This target is an anti-sigma factor antagonist from Clostridia, and the sequence shown may be one domain of it. Proteins of this family take part in the partner switching that controls bacterial sigma factors.

Target sequence: MSGELNIKEENLGDSIEVYLDGEVDIYTSQRLKDKLYGIIEKNQLDLRINCRDLSYIDSTGLGIFVGALKKAKQNGKSIYISELKENIKKLFMITGLDKLFIIEE

The site lies where the loop S55–D58 runs into the helix starting at S59, beside a second helical stretch from N87 to L100 that is interrupted at G96. It is largely greasy, with L62, V66, L91 and I94 exposed, but D58 adds negative charge, K90 and K99 add positive charge, and backbone groups at S59, T95 and G96 can take hydrogen bonds.

The binder is a nanobody, numbered sequentially along the chain.

Starting binder sequence: QVQLQESGGGLVEAGGSLRLSCLGSGLGFKLEAMGWFRQAPGKEREFVASIILPGGFTNYADSVKGRFTISRDNAKNTVYLQMSSLKPEDTAVYYCAGASKSLRSVWGQGTQVTVSS

In silico complex, binder last:
């Protein structure tokens, strides 16, 4: 049975866009971590994470986002997060992550 | 009905310490994250500190880094904010906020911290 997270990557030339489809939890988190960290280590581009189809994220997933941001900042780059569902956006606000990531609609 | 209740506020001299507590209660109580915010008179509410549960990742506003520590006691459903080296500019009403697994947010009623010079 495949995991409940599909990750699609697209090179936009000046940035890498990643589309998350499904759920980020303990069962899918390693795949997300390997993908995001790999992109950041391989590229000197800003990372854009489109969350339109992201239905759920738990504390493990938030930790992976934070780890990715730390890696990106080591190279002077930022992470943009777009199309967050309202309940997930509130989770970012409660944790103060909305001030660390660049949140777009 | 998840509820959050702050305690531990009060009057303290500059340079002093206080520990704020945020007690969570209610049916279905499992929080993914908890945070502390504060609002001084005439100012917007601002982020102070947060903890992502259960992984334990903490985040702090620059103005409090090195002086404040957020922690939790899962057995008591309580999150703490240990405040040290307090300054008059830390005077504010402090609110705790949390997000559940259903990603609903909840806020406490606030506790006053006053730091005298």
């Amino acid at each position: 049975m495949s995991g409940e997270l599909n990750i699609k990557e697209e090179n936009l030339g000046d940035s890498i866009e990643v589309y998350l489809d499904g759920e980020v939890d303990i069962y899918t988190s390693q795949r997300l971590k390997d993908k995001l960290y790999g992109i950041i280590e391989k590229n000197q581009l800003d990372l854009r994470i489109n969350c339109r189809d992201l239905s759920y994220i738990d504390s493990t997933g938030l930790g992976i986002f934070v780890g990715a941001l730390k890696k990106a900042k080591q190279n002077g780059k930022s992470i943009y997060i777009s199309e967050l569902k309202e309940n997930i956006k509130k989770l970012f606000m409660i944790t103060g992550l909305d001030k660390l990531f660049i949140i777009e609609e | 009905q998840v509820q959050l209740q702050e305690s531990g506020g009060g009057l303290v001299e500059a340079g002093g310490s206080l520990r704020l507590s945020c007690l969570g209660s209610g049916l279905g109580f499992k929080l993914e994250a908890m945070g502390w915010f504060r609002q001084a008179p005439g100012k917007e509410r601002e982020f102070v500190a947060s903890i992502i549960l259960p992984g334990g990742f903490t985040n702090y506003a620059d103005s409090v880094k090195g002086r404040f520590t957020i922690s939790r006691d899962n057995a008591k459903n309580t999150v703490y904010l240990q405040m040290s080296s307090l300054k008059p500019e830390d005077t504010a009403v402090y609110y705790c906020a949390g997000a559940s697994k259903s990603l609903r947010s909840v806020w406490g009623q606030g506790t006053q911290v006053t730091v005298s010079s």

In its modelled pose, binder F37, S105 and W107 pack on target I94, F47 covers T95 and G96, I52 sits against S59, L62 and T95, and F57 meets V66. The side chains of E32, S50 and N59 hydrogen-bond to target backbone, as does the backbone of L53 to S59. Structures and binding outcomes here are all computed; none is an experimental measurement.

### Step 1: G35A, I52Y, L53H

Together, G35A in CDR1 and I52Y and L53H in CDR2 give a large loss of predicted affinity, so the parent sequence stays as it is. Before the change, I52 packs on target S59, L62 and T95, L53 makes its backbone hydrogen bond to S59, and G35 lightly touches I94. Afterward the model finds no reliable placement. Tyrosine's bulk may not fit where isoleucine sits, though the replacements are not separated.

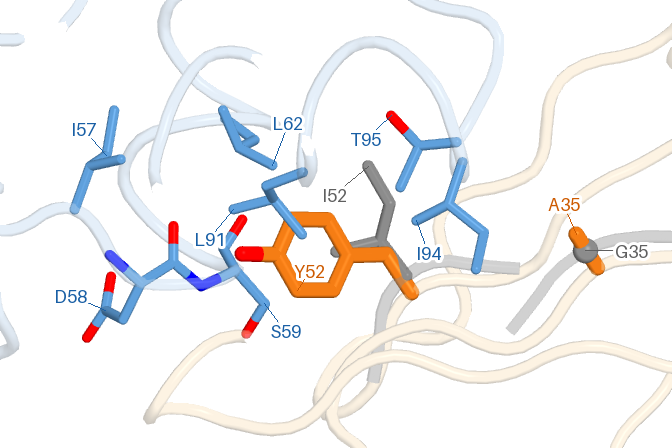
Binder replacements I52Y and G35A, with the old side chains in gray, the new ones in orange, and target residues including S59, L62, I94 and T95 in blue. These views use one predicted model apiece and draw its polar contacts as dashes; some don't hold up in repeat predictions, and the text doesn't count them.

### Step 2: G55V

With G55V in CDR2, the binder is predicted to associate with the target far more readily than the parent sequence, and V55 is carried forward. Neither glycine nor valine at 55 has a steady target contact. Elsewhere, binder K101 gains a salt bridge with target D58, while L103 loses its packing on I88 and W107 its packing on I94. The contacts do not fully explain so large a gain; valine may help by making the loop less flexible than glycine does.

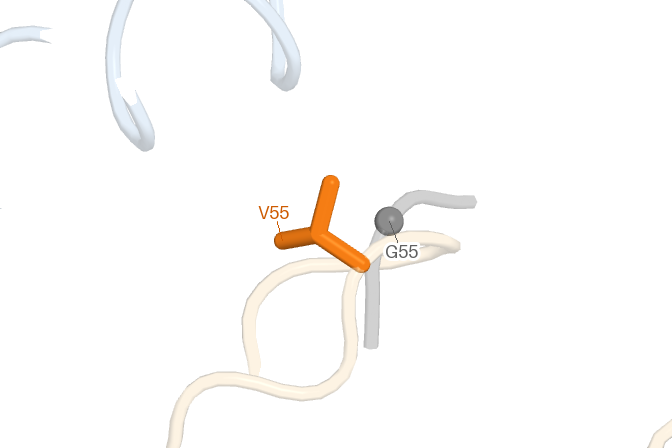
Binder replacement G55V, with no target residue close enough to be drawn.

### Step 3: M34D, I52N, P54N

For M34D in CDR1 with I52N and P54N in CDR2, the computed interface is likely much worse than that of the parent sequence, which is kept. M34 lightly touches target I94, I52 packs on S59, L62 and T95, and P54 brushes S59. With the replacements, no dependable pose remains. Putting polar or charged groups against a greasy surface is a plausible cause, but the share of each is unknown.

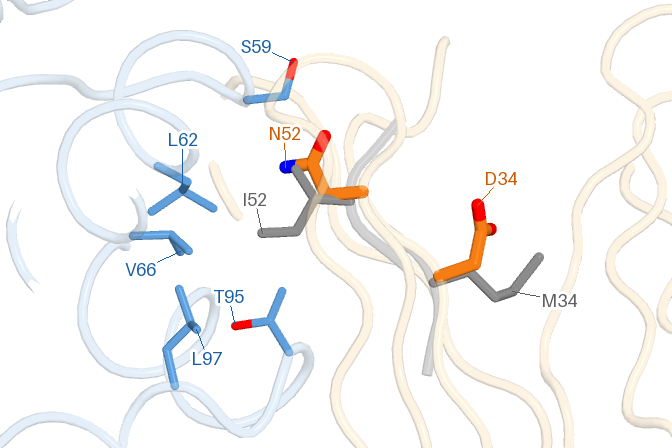
Binder replacements I52N and M34D, laid onto the earlier design's pose, near target S59, L62, V66, T95 and L97.

### Step 4: S105K

The single replacement S105K, in CDR3, brings a large loss of predicted affinity, and S105 stays. The serine is small and only grazes target I94; with lysine, the modelled complex loses its defined arrangement. A long, charged side chain probably sits poorly beside greasy I94.

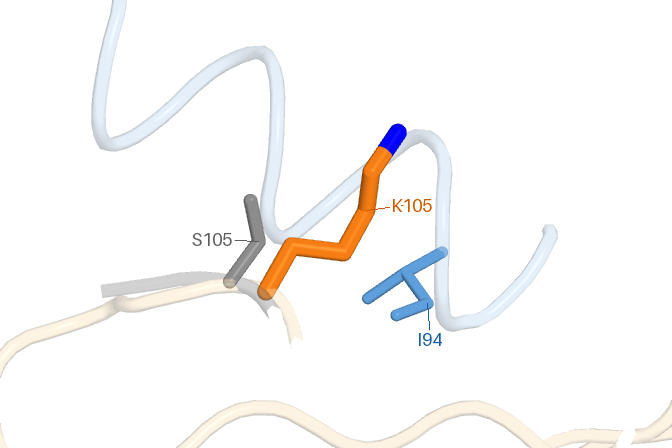
Binder replacement S105K beside target I94.

### Step 5: M34L, G35L, G98D

Carrying M34L and G35L in CDR1 and G98D in CDR3, the binder is predicted to associate far less readily than the parent sequence, which is retained. The whole pose shifts. L35 lightly touches target I94 and T95, D98 only grazes S59, and V55 and F57 find new packing on V66, G96 and L97. In exchange, E32 loses its hydrogen bond to the S59 backbone and F37 its packing on I94. The added bulk at 35 may push the binder out of place, although the other replacements could contribute.

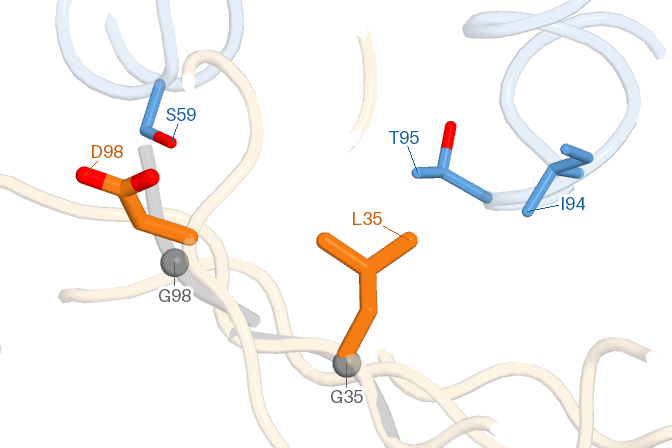
Binder replacements G35L and G98D, with the old binder laid onto the new pose, near target S59, I94 and T95.

### Step 6: S50T

S50T, in CDR2, likely leaves the computed interface much worse than that of the parent sequence, so serine remains. The S50 side chain hydrogen-bonds to the backbone of target T95 and packs on that residue. Threonine keeps the hydroxyl, yet the model no longer settles on a pose. The extra methyl group may be too much for a tight spot.

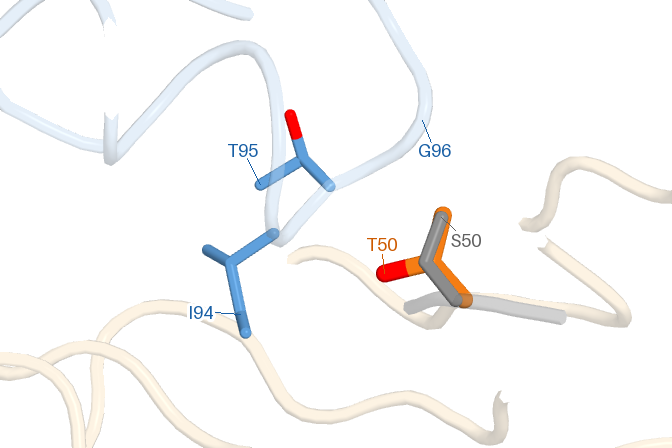
Binder replacement S50T near target I94, T95 and G96.

### Step 7: S50Y, F57M, L103T

S50Y and F57M in CDR2, joined by L103T in CDR3, produce a large loss of predicted affinity, and none is kept. In the parent sequence S50 bonds to the T95 backbone, F57 packs on target V66, and L103 packs on Y56 and N87. No trustworthy placement survives. Tyrosine's size at 50 is a likely problem, but the combination cannot assign the loss.

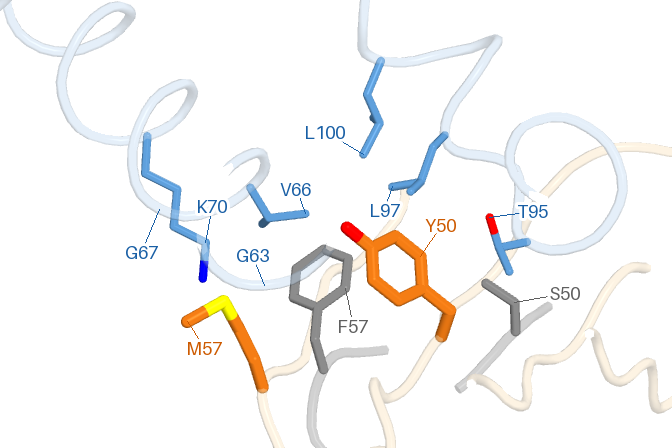
Binder replacements S50Y and F57M near target residues including V66, T95, L97 and L100.

### Step 8: L103I

With L103I alone, in CDR3, the binder is predicted to associate far less readily than the parent sequence, and L103 is kept. Isoleucine still packs on target Y56 and N87, so its own contacts do not explain the drop. Farther away, E32 loses packing on S59 and its uneasy closeness to acidic D58, while N59 loses a hydrogen bond to the G96 backbone. The different shape of isoleucine may subtly disturb the fit.

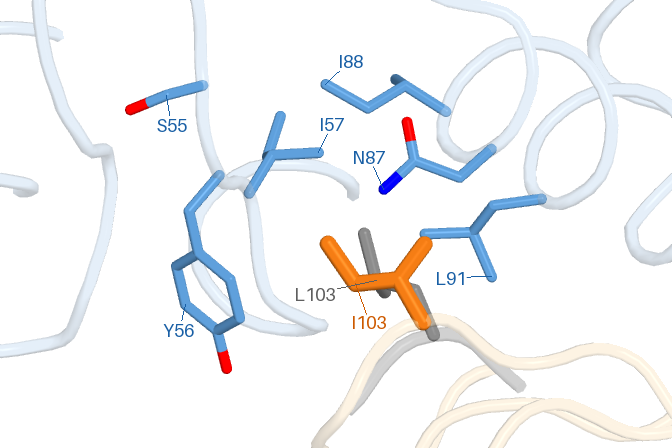
Binder replacement L103I near target residues including Y56, N87, I88 and L91.

### Step 9: A33L, I52T, S105V

Combining A33L in CDR1, I52T in CDR2 and S105V in CDR3 likely makes the computed interface much worse than that of the parent sequence, which stands. L33 packs on target S59, L62, L91 and T95, V105 packs on I94, and L103 reaches L91. Yet T52 keeps only a light touch on T95, E32 loses its bond to the S59 backbone, and K101 loses its salt bridge with D58. More greasy contact evidently does not offset whatever is lost here; which replacement matters most is unclear.

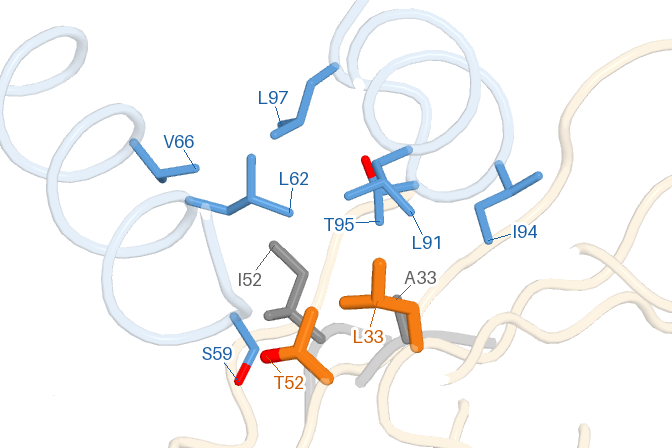
Binder replacements A33L and I52T near target residues including S59, L62, L91 and T95.

### Step 10: P54V, F57G, G98N

P54V and F57G in CDR2, with G98N in CDR3, lead to a large loss of predicted affinity, and the parent sequence is unchanged. P54 only brushes target S59 and G98 only brushes I94, whereas F57 packs on V66. The variant has no well-defined modelled pose. Removing the aromatic side chain at 57 could leave V66 uncovered, but the other replacements may also contribute.

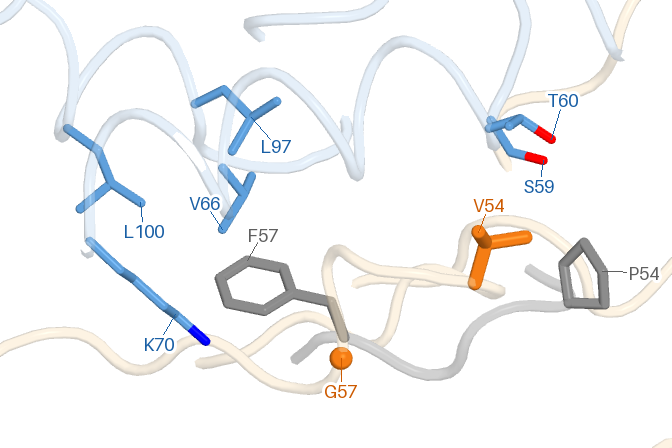
Binder replacements F57G and P54V near target residues including S59, V66, L97 and L100.

### Step 11: E32G, N59S

Bearing E32G in CDR1 and N59S in CDR2, the binder is predicted to associate far less readily than the parent sequence, so both original residues stay. E32 hydrogen-bonds to S59 and packs on it, despite lying near like-charged D58. N59 bonds to the backbone of T95 and G96 and packs on L100. The changed binder has no confident position. Both new side chains are smaller and probably reach less of the target.

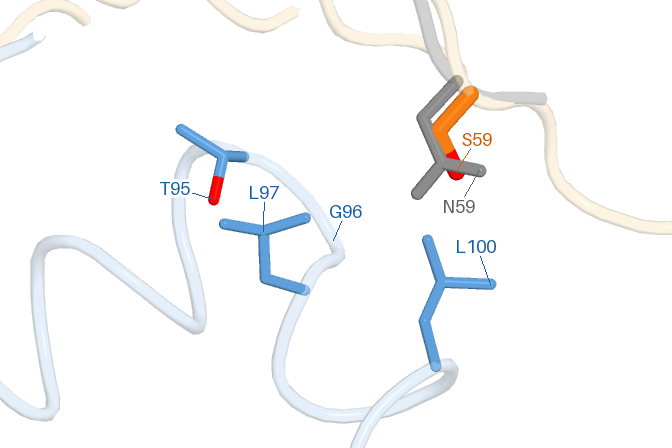
Binder replacement N59S near target T95, G96, L97 and L100.

### Step 12: E32I, A99V

For E32I in CDR1 with A99V in CDR3, the computed interface is likely better than that of the parent sequence, and both are carried forward. E32 gives up its hydrogen bonds to S59, but I32 packs on target D58 and L91. V99 packs on L91 and I94, where alanine made only light contact, and A97 gains packing on I94. The K101 salt bridge with D58 disappears. Exchanging an acid near D58 for greasy packing plausibly helps, though the two replacements are not separated.

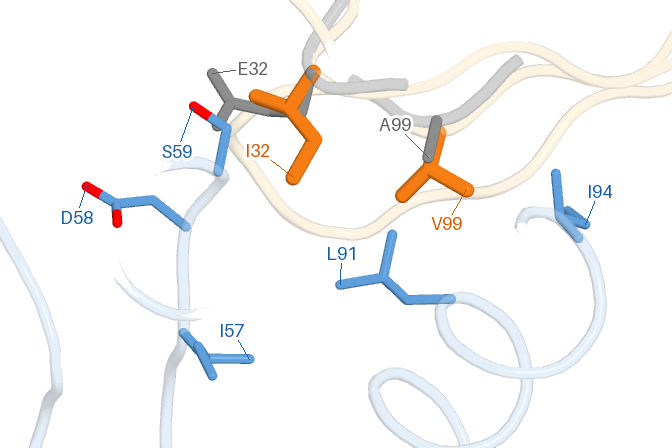
Binder replacements E32I and A99V near target I57, D58, S59, L91 and I94.

### Step 13: L31P, P54K, K101S

L31P in CDR1, P54K in CDR2 and K101S in CDR3 together bring a plain gain in predicted affinity, and all are carried forward. Position 31 has no steady target contact before or after, K54 touches S59 as lightly as proline did, and S101 retains the backbone hydrogen bond to Y56. W107 regains packing on I94. The local contacts do not show which replacement helps.

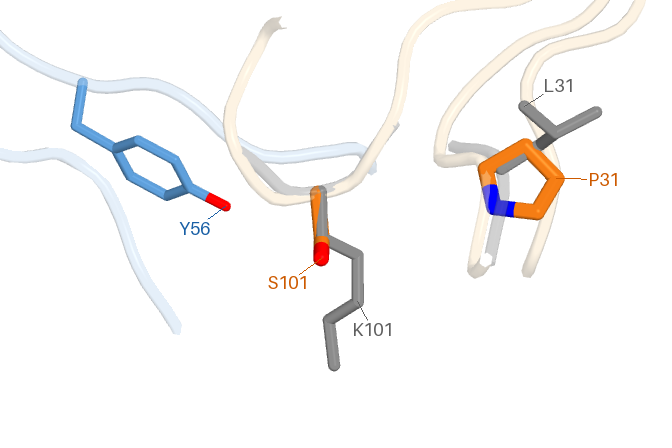
Binder replacements K101S and L31P near target Y56.

### Step 14: G35Y, I52T

With G35Y in CDR1 and I52T in CDR2, the binder is predicted to associate far less readily than the parent sequence, which is kept. G35 lightly touches target I94, and I52 packs on S59 and L62. The replacements leave no settled pose. A large tyrosine in place of glycine may crowd the interface, while threonine offers less greasy surface than isoleucine.

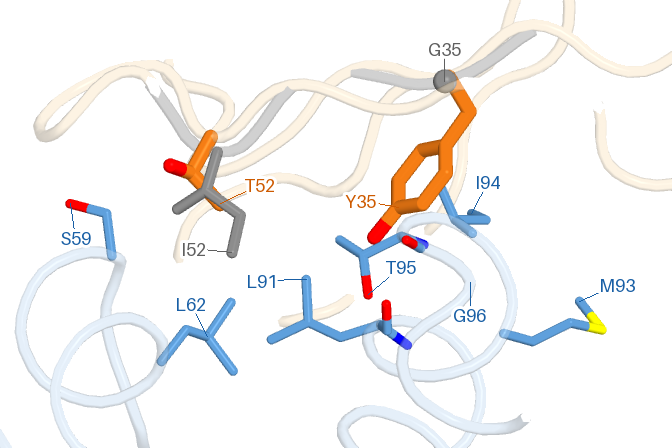
Binder replacements G35Y and I52T, laid onto the earlier design's pose, near target residues including S59, L62, I94 and T95.

### Step 15: N59Y

N59Y, in CDR2, likely gives a computed interface about equal to that of the parent sequence, and N59 is retained. Asparagine's side chain hydrogen-bonds to the backbone of target T95 and G96. Tyrosine instead packs on G96 and L100, while F47 gains packing on K99. Aromatic packing may roughly compensate for the lost hydrogen bonds.

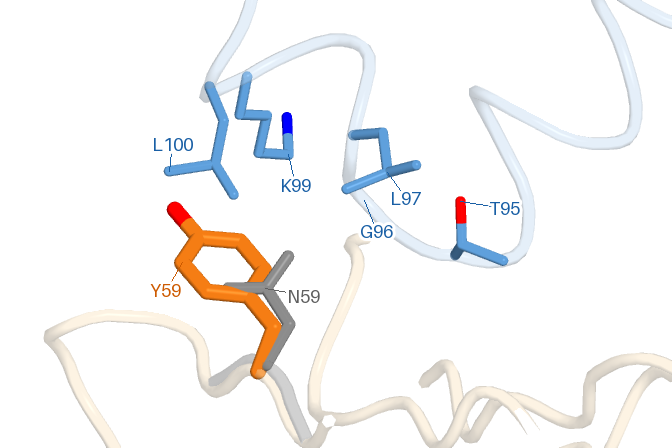
Binder replacement N59Y near target T95, G96, L97, K99 and L100.

### Step 16: S101R

S101R, in CDR3, leaves predicted affinity at about parity, and S101 stays in the parent sequence. The residue's backbone hydrogen bond to target Y56 is present with either side chain. Since the backbone makes this contact, the identity of the side chain probably matters little.

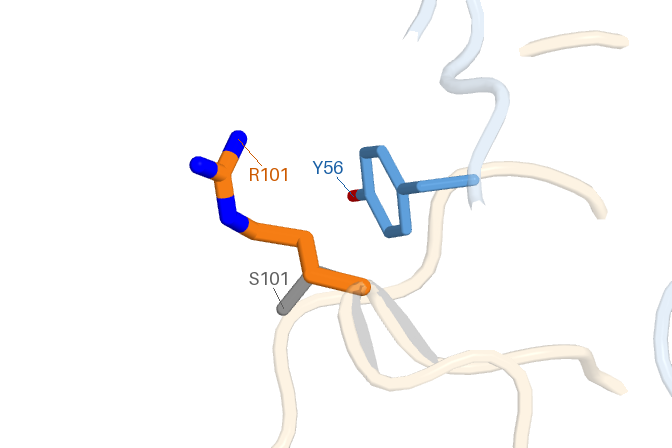
Binder replacement S101R near target Y56.

### Step 17: S101K

With S101K, the binder is predicted to associate about as readily as the parent sequence, and serine is again retained. Lysine keeps the backbone bond to target Y56. This restores the residue present before K101S, so the gain of that earlier combination probably rests mainly on L31P, P54K or the pair.

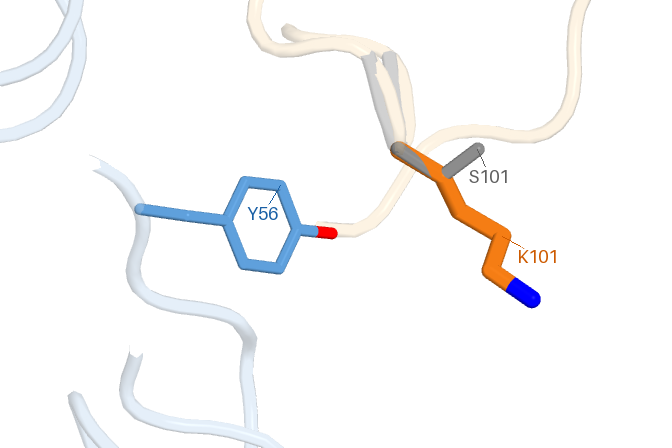
Binder replacement S101K near target Y56.

### The best design and what the target wants

The best design is the parent sequence as it stands after L31P, P54K and K101S, which also carries G55V, E32I and A99V. Its predicted affinity is far better than that of the starting binder.

Final binder sequence: QVQLQESGGGLVEAGGSLRLSCLGSGLGFKPIAMGWFRQAPGKEREFVASIILKVGFTNYADSVKGRFTISRDNAKNTVYLQMSSLKPEDTAVYYCAGVSSSLRSVWGQGTQVTVSS

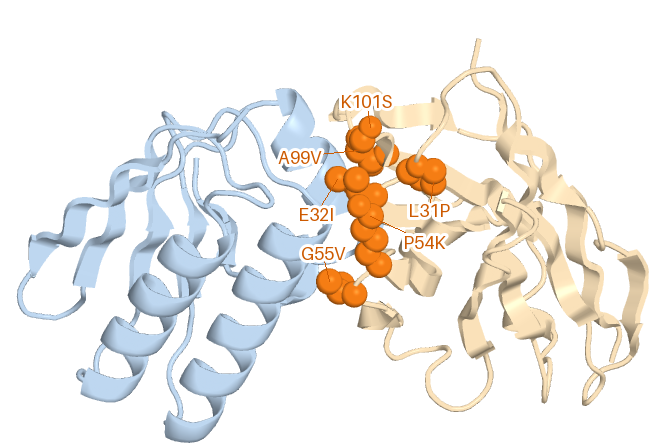
The whole final complex, with the target in pale blue, the binder in pale orange, and the side chains that differ from the start as orange spheres.

The predictions favor a greasy binder surface over target L91 and I94, supplied by F37, A97, V99 and W107, with I32 reaching L91 and D58. At 32, isoleucine does well alongside A99V, while glycine fails alongside N59S. I52 covers S59 and L62; tyrosine, asparagine and threonine all accompany large losses there, though never alone. F57 on V66 and L103 on Y56 and N87 also look worth keeping, and even isoleucine at 103 is costly.

Around T95 and G96, the predictions favor a small serine at 50, where threonine alone is harmful. At 59, either asparagine's hydrogen bonds or tyrosine's packing appears to serve. The backbone bonds of L53 to S59 and of residue 101 to Y56 complete the interface, and 101 tolerates serine, arginine or lysine.

The clearest warning is against lysine at 105, beside I94. Larger residues at 35 are also best avoided, although each was tried only in combination. Finally, valine at 55 is strongly favored without touching the target, so a binder residue's direct contacts are not the only guide to its value.